Q: The target is a bacterial ACT domain-containing protein, or possibly one domain of it. Its sequence is: MATRKEFSVTMENRPGTLAQMCAELAERNVNVVALMSIEHGGKSLVRMLVDKPAPAVKALDALGYQYSQGEVLTTAVANRPGTLGKVVKVLGEAGVNINYAYLGAEGEGQRHLLLVLSVSDTERGKTLVK

The starting design is a 64-residue minibinder: SVEEQELLAKVNKALNDLLLSAQKGDKKGYEEAKKKIYEVADEIIEKAPRMKRFGKAVINNLKS

Co-folded model of the target and the binder:
Amino acid sequence: MATRKEFSVTMENRPGTLAQMCAELAERNVNVVALMSIEHGGKSLVRMLVDKPAPAVKALDALGYQYSQGEVLTTAVANRPGTLGKVVKVLGEAGVNINYAYLGAEGEGQRHLLLVLSVSDTERGKTLVK
Amino acid sequence: SVEEQELLAKVNKALNDLLLSAQKGDKKGYEEAKKKIYEVADEIIEKAPRMKRFGKAVINNLKS
């Protein structure tokens, strides 16, 4: 399991704002590997992984969004029943709490799911899941 | 595409709810999230052919 940079972006909770961000990223040749959005009131919190963080920063700055960068765990998950549950079970048995999780795709043809995890103990989580 | 990214965000919101419900032992929340994931996965297969394999993989991982 590897650590990767995650962007956390605050935007207006209205139609088209996510689409506008994704279009600006595409203009700068930034691929979104994984993305999740959580809505609270009039705001959305978007969490994402990208392939090129530096141009992503430029895109977010150009749009004027508030954002932060953090560290998350990533692992490839085999496309078979129960593989997501196994990862959750391993972390839970070791006392590592999952703050949130989401999926992305990597590899040609998107054969492998990429599981993105924010956990309570990143270094310990990193050693527990292959 | 923009449409593909919006569908990805929608399914991942439901997947996050599913995984957190599983961690907490919230069976009602788990089943509600699972139903939502299937609904969004059907939408992905219909509207976003490039994401068809991803949508099928998500569904397959939920079958246990």

Where does it sit?

A: Its first helix lies across the target's strands, around Leu35 and Ile98 to Leu103, and reaches a target helix at Ala19. Its third helix meets target Leu113, Leu84 and the loop around Asn79. All structures here are computed, and each change in binding reflects how a prediction model rates the interface, with nothing measured.

Q: Each trial is compared with the baseline, the best design so far. What do Leu15Tyr and Asn16Ile do?

A: In the first helix, Leu15 touches target Leu103, while Asn16 meets target Met36 and Tyr100 and hydrogen-bonds to the Ala101 backbone. The variant is predicted to bind worse, and it cannot be placed reliably on the target. Isoleucine's side chain cannot hydrogen-bond and tyrosine may be too bulky, but their effects are not separated.

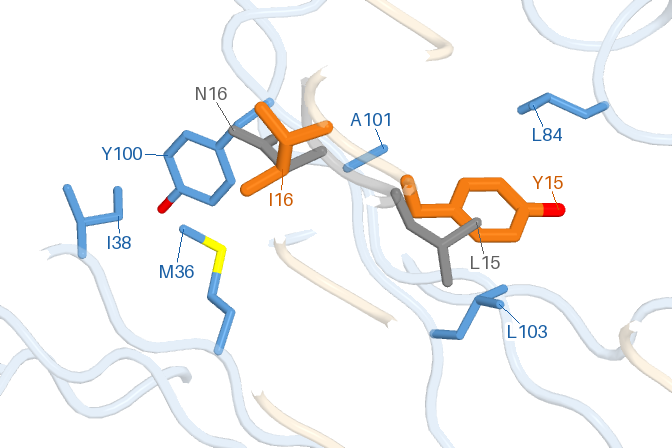
Leu15Tyr and Asn16Ile near target Met36, Ala101 and Leu103, with old side chains gray, new ones orange and target residues blue. Throughout, dashed lines are the polar contacts of just the one model drawn; some don't hold up in repeat predictions, and the text doesn't count them.

Q: What about Leu18Trp with Ala57Met?

A: Leu18, in the first helix, has no consistent target contact, and Ala57, in the third, only grazes target Asn79 and Leu113. This pair is predicted to bind better and becomes the baseline. Trp18 reaches target Leu84, and Met57 lies against target Asn79, Arg111 and Leu113. Both larger side chains plausibly fill unused space, though either could account for the gain.

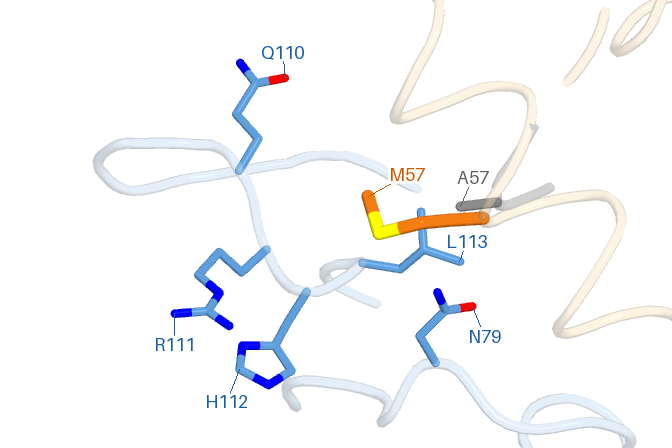
Ala57Met beside target Asn79, Arg111 and Leu113.

Q: How do Gln23Trp and Asn61Trp fare?

A: Gln23, in the first helix, hydrogen-bonds to the backbone of target Ile98. Asn61, in the third, bonds to target Asn79, Gly82 and Thr83. Predicted binding is far worse. Trp23 touches the target around Ile98, and Trp61 meets target Leu84, Leu103 and Leu113, but those hydrogen bonds vanish. Added bulk seems a poor substitute for polar contacts at one or both sites.

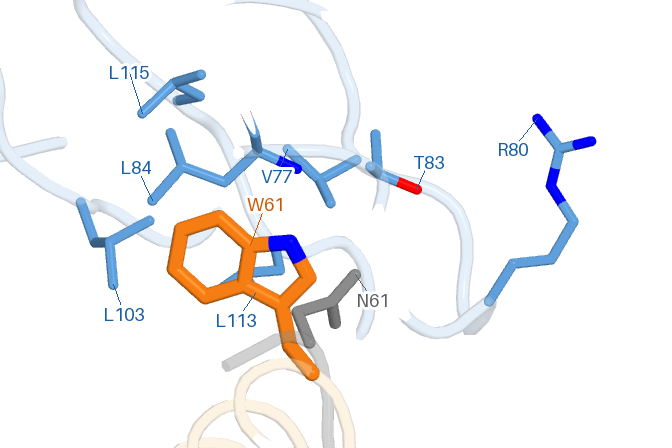
Asn61Trp among target Thr83, Leu84, Leu103 and Leu113.

Q: And Val2Leu with Phe54Val?

A: Val2, at the start of the first helix, touches target Ala19. Phe54, in the third, rests against target Leu103, Gly104 and Leu113. The design is predicted to bind worse. Leu2 adds target Leu18, but Val54 only skims the surface, so lost aromatic packing is the likelier cause.

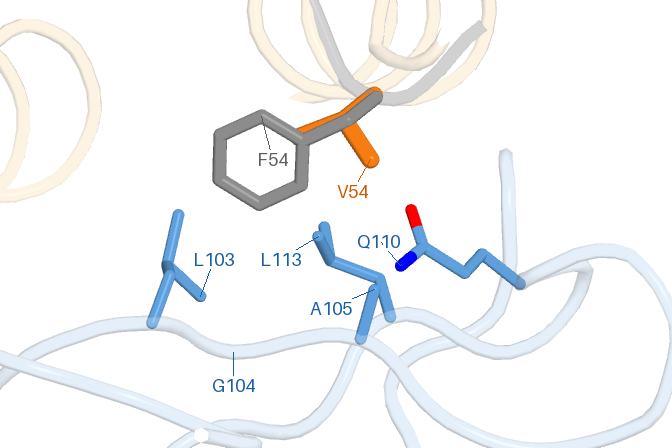
Phe54Val near target Leu103, Ala105 and Leu113.

Q: What happens with Arg53Gly and Phe54His?

A: Binder Arg53 lies against target Arg111, a like charge, while Phe54 covers the target's Leu103 and Leu113 patch. Modelled binding gets worse. Gly53 makes no lasting contact, and His54 keeps only target Leu113. Any relief of repulsion may be outweighed by the smaller, more polar ring or by glycine loosening the helix.

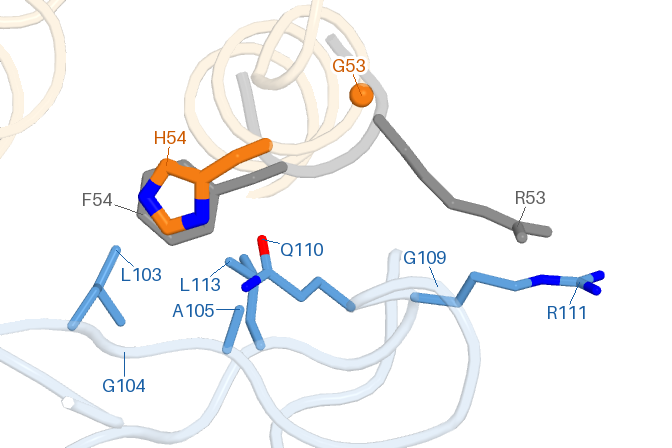
Arg53Gly and Phe54His with target Leu103, Arg111 and Leu113.

Q: Suppose Phe54Trp comes with Met57Thr?

A: Phe54 sits on that same patch, and Met57 spans target Asn79, Arg111 and Leu113. Together the mutations are predicted to make binding worse. Trp54 keeps the patch and hydrogen-bonds to the backbone of target Gly104, whereas Thr57 loses target Arg111. That suggests a cost from threonine, which is shorter and less suited to helices, but it does not clear tryptophan.

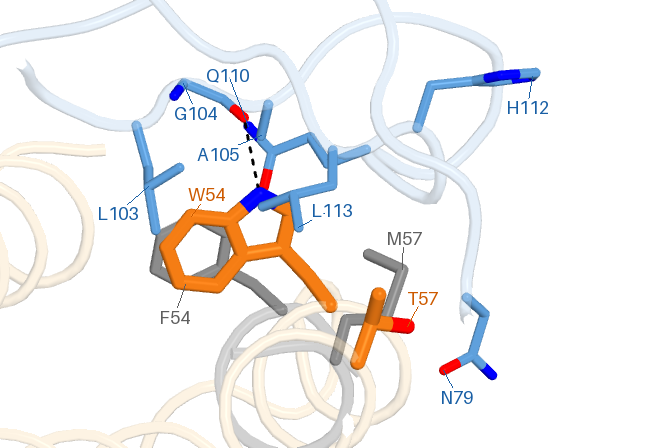
Phe54Trp and Met57Thr beside target Asn79, Gly104 and Leu113.

Q: What does Asn16Gln do alone?

A: Asn16 touches target Met36 and Tyr100 and bonds to the Ala101 backbone. Predicted binding is about the same, so the baseline keeps asparagine. Gln16 makes the same contacts, suggesting that the site accommodates an amide of either length.

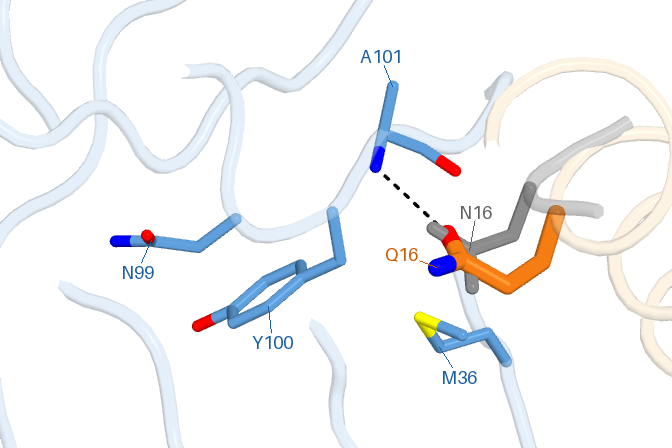
Asn16Gln with target Met36, Tyr100 and Ala101.

Q: How about Leu19Pro and Leu20Val?

A: In the first helix, Leu19 contacts target Val88, and Leu20 brushes target Ile98 and Asn99. This variant is predicted to bind worse. Pro19 touches target Ile98 instead, Val20 stays peripheral, and binder Asn16 loses its packing and its hydrogen bond. Proline probably distorts the helix, and a new salt bridge from binder Lys13 to target Glu39 does not appear to compensate.

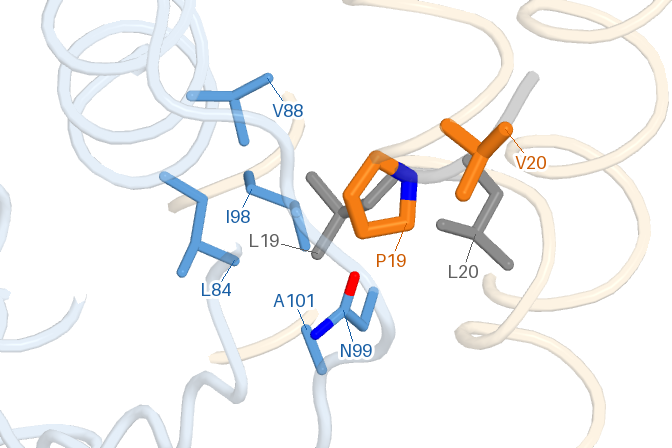
Leu19Pro and Leu20Val near target Val88, Ile98 and Asn99.

Q: And Leu20Phe by itself?

A: Leu20 is only just within reach of target Ile98 and Asn99. The prediction is essentially unchanged, and leucine stays. Phe20 settles against target Asn99, while binder Asn16 loses contact with target Met36. A ring may have little to gain at this polar edge.

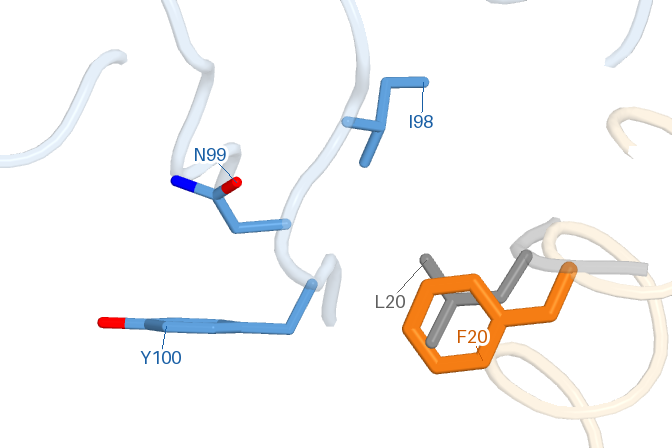
Leu20Phe beside target Ile98, Asn99 and Tyr100.

Q: What comes of Glu6Leu?

A: Glu6, early in the first helix, makes only glancing contact with target Leu18. The mutant is predicted to bind far better and becomes the baseline. Leu6 nestles against target Leu18 and Ala19. Nearby, binder Val2 gains target Cys22 and Ala23, and binder Ala9 gains target Leu35. Replacing a charge with a hydrophobic side chain likely lets this end of the helix sit closely on a nonpolar surface.

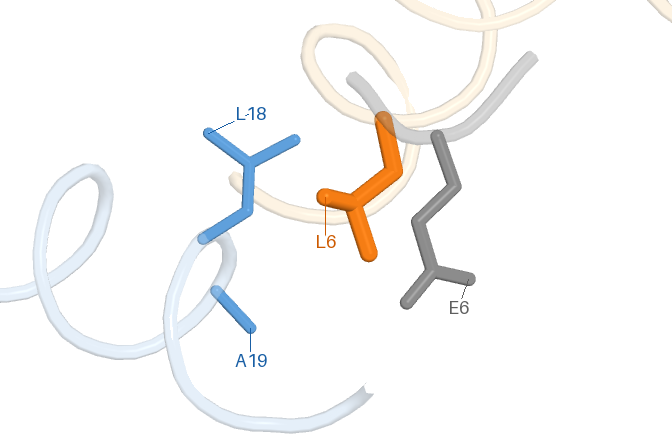
Glu6Leu with target Leu18 and Ala19.

Q: What about Asn60Met with Asn61Ser?

A: In the third helix, Asn60 hydrogen-bonds to target Asn79, and Asn61 to target Gly82 and Thr83. Binding is predicted to stay about level, so neither mutation is kept. Met60 lies along target Asn79 to Pro81, and Ser61 makes backbone hydrogen bonds with target Gly82, Thr83 and Leu84. The new contacts may roughly repay those lost.

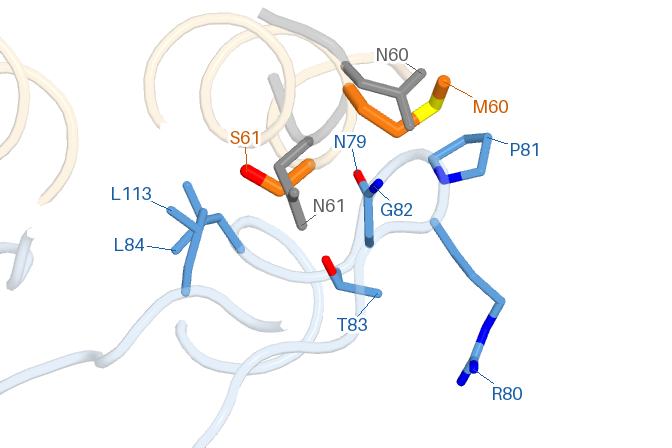
Asn60Met and Asn61Ser along target Asn79 to Leu84.

Q: Does Arg53Gln change anything?

A: In this baseline, Arg53 hydrogen-bonds to the backbone of target Gln110. Predicted binding hardly moves, and arginine remains. Gln53 makes the same bond, so the positive charge appears dispensable.

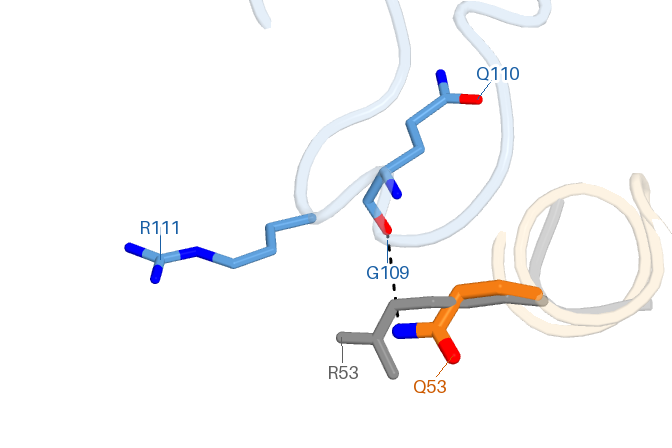
Arg53Gln near target Gly109, Gln110 and Arg111.

Q: How does Asn12Phe turn out?

A: Asn12, midway along the first helix, hydrogen-bonds to the backbones of target Leu35 and Leu103 and touches Met36 and Tyr102. The variant is predicted to bind far worse. The binder shifts, with Phe12 against target Val32 to Leu35, Gly104 and Ala105, and binder Val2 losing target Ala19 and Cys22. Asparagine probably holds the helix in register through bonds that a phenyl ring cannot make.

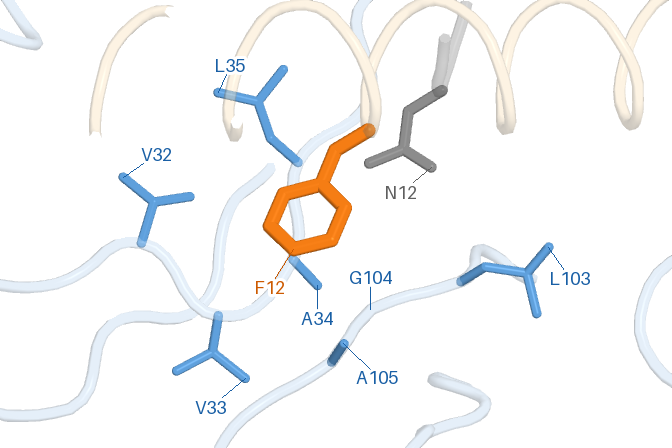
Asn12Phe among target Val32 to Leu35 and Leu103 to Ala105.

Q: What follows from Phe54Tyr with Asn60Arg?

A: Phe54 now contacts target Leu103, Ala105 and Leu113, and Asn60 bonds to both the side chain and backbone of target Asn79. The pair is predicted to bind worse. Tyr54 loses target Leu103. Arg60 keeps the backbone bond and extends along target Arg80 and Pro81, but gives up the side-chain bond. Either loss could matter.

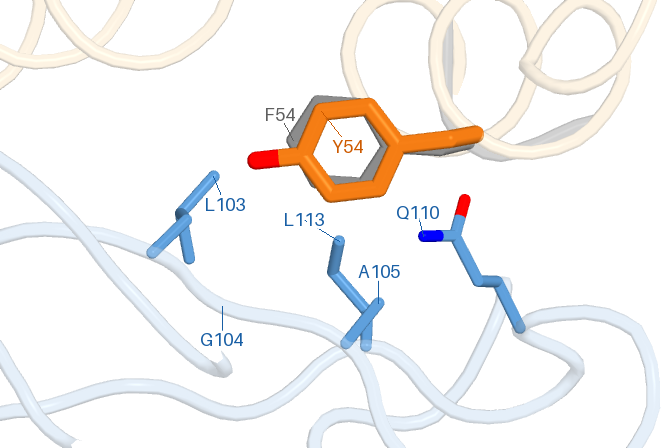
Phe54Tyr beside target Leu103, Ala105 and Leu113.

Q: And Leu19Gln?

A: Binder Leu19 leans on target Val88. Modelled binding is much the same, so leucine is retained. Gln19 meets target Ile98 and Ala101, while binder Trp18 picks up target Gly85 and Val88. This tolerance fits the idea that proline's earlier difficulty lies in the helix backbone.

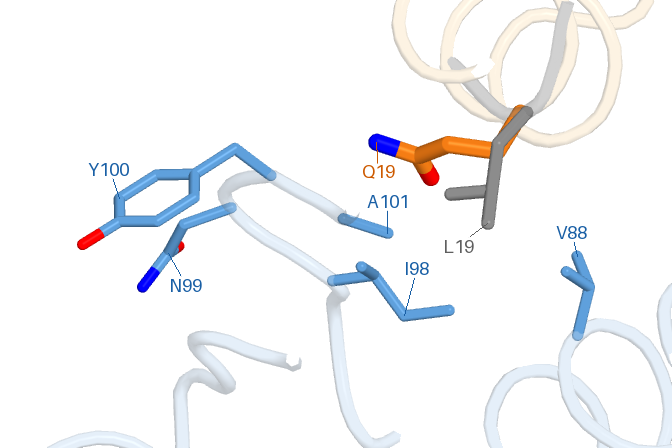
Leu19Gln near target Val88, Ile98 and Ala101.

Q: What does Phe54Tyr do on its own?

A: Phe54 again starts against target Leu103, Ala105 and Leu113. The single mutant is predicted to bind worse. Tyr54 loses target Leu103, and binder Leu8 loses target Ala34. The hydroxyl probably fits this nonpolar patch poorly, which could also explain the trial that includes Asn60Arg.

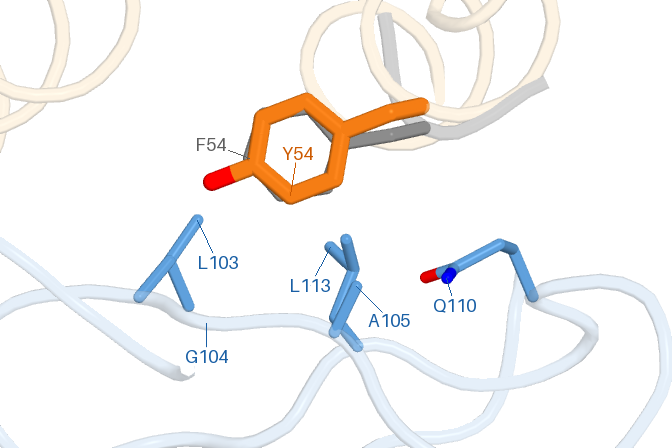
Phe54Tyr with target Leu103, Gly104, Ala105 and Leu113.

Q: How do Asn12Trp and Asn16Val fare?

A: These asparagines bond to the target backbone, Asn12 at Leu35 and Leu103, and Asn16 at Ala101. Predicted binding is far worse, and no dependable arrangement of the complex emerges. There are no new contacts to interpret, but removing both amides plausibly unmoors the first helix.

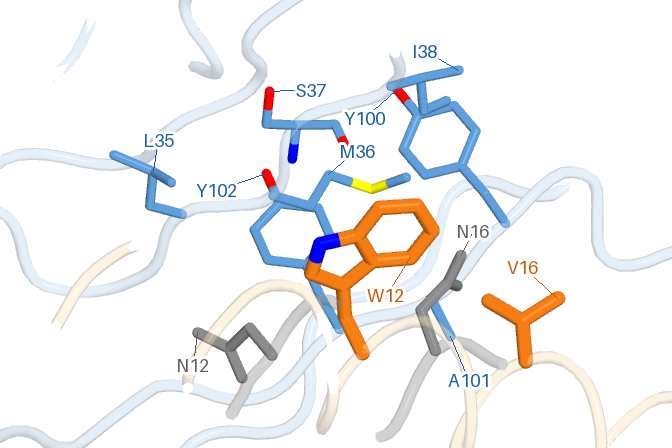
Asn12Trp and Asn16Val near target Leu35, Met36, Ala101 and Tyr102.

Q: What about Leu15Val with Asn61Asp?

A: Leu15 touches target Tyr102 and Leu103. Asn61 bonds to target Gly82 and Thr83 and touches Leu84 and Leu113. This design is predicted to bind better, and both mutations are kept. Val15 retains target Leu103, while Asp61 adds hydrogen bonds to the backbones of target Thr83 and Leu84. Those residues begin a helix, where exposed backbone NH groups suit a negative side chain. That may explain the gain, though valine's share is unknown.

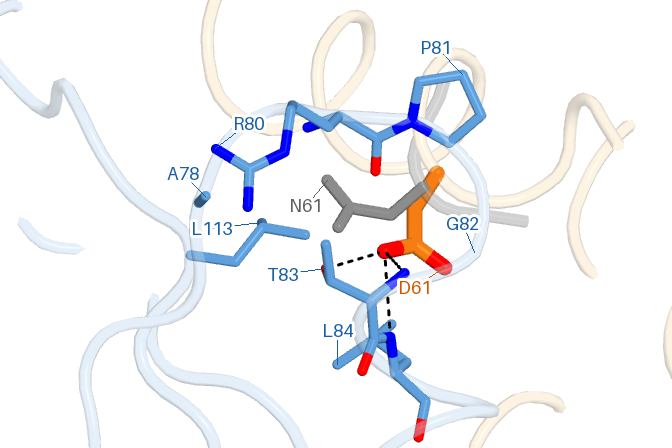
Asn61Asp beside target Gly82, Thr83 and Leu84.

Q: Which design ranks best overall?

A: The one carrying Glu6Leu, Leu15Val, Leu18Trp, Ala57Met and Asn61Asp, which is predicted to bind far better than the start, with a confidently modelled interface. Its sequence is: SVEEQLLLAKVNKAVNDWLLSAQKGDKKGYEEAKKKIYEVADEIIEKAPRMKRFGKMVINDLKS

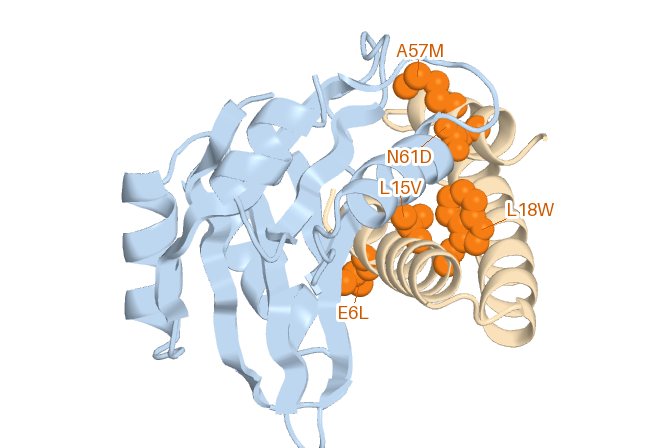
The whole final complex, with the target pale blue, the binder pale orange and side chains that differ from the start as orange spheres.

Q: So what does this target want from a binder?

A: The predictions favor compact polar side chains where the target offers its backbone. On the binder, that means asparagine at 12, asparagine or glutamine at 16, and a small hydrogen-bonding residue at 61, with aspartate in the best design. Gln23 makes a similar backbone contact, though its contribution is not isolated.

Around these anchors, they favor hydrophobic packing: leucine at 6 against target Leu18 and Ala19, phenylalanine at 54 against target Leu103 and Leu113, and binder Trp18 and Met57, which are supported as a pair. Binder positions 19, 20 and 53 tolerate some change. The predictions argue against trading the polar anchors for bulky or nonpolar residues, against a smaller or more polar side chain at 54, and probably against proline or glycine within the contacting helices.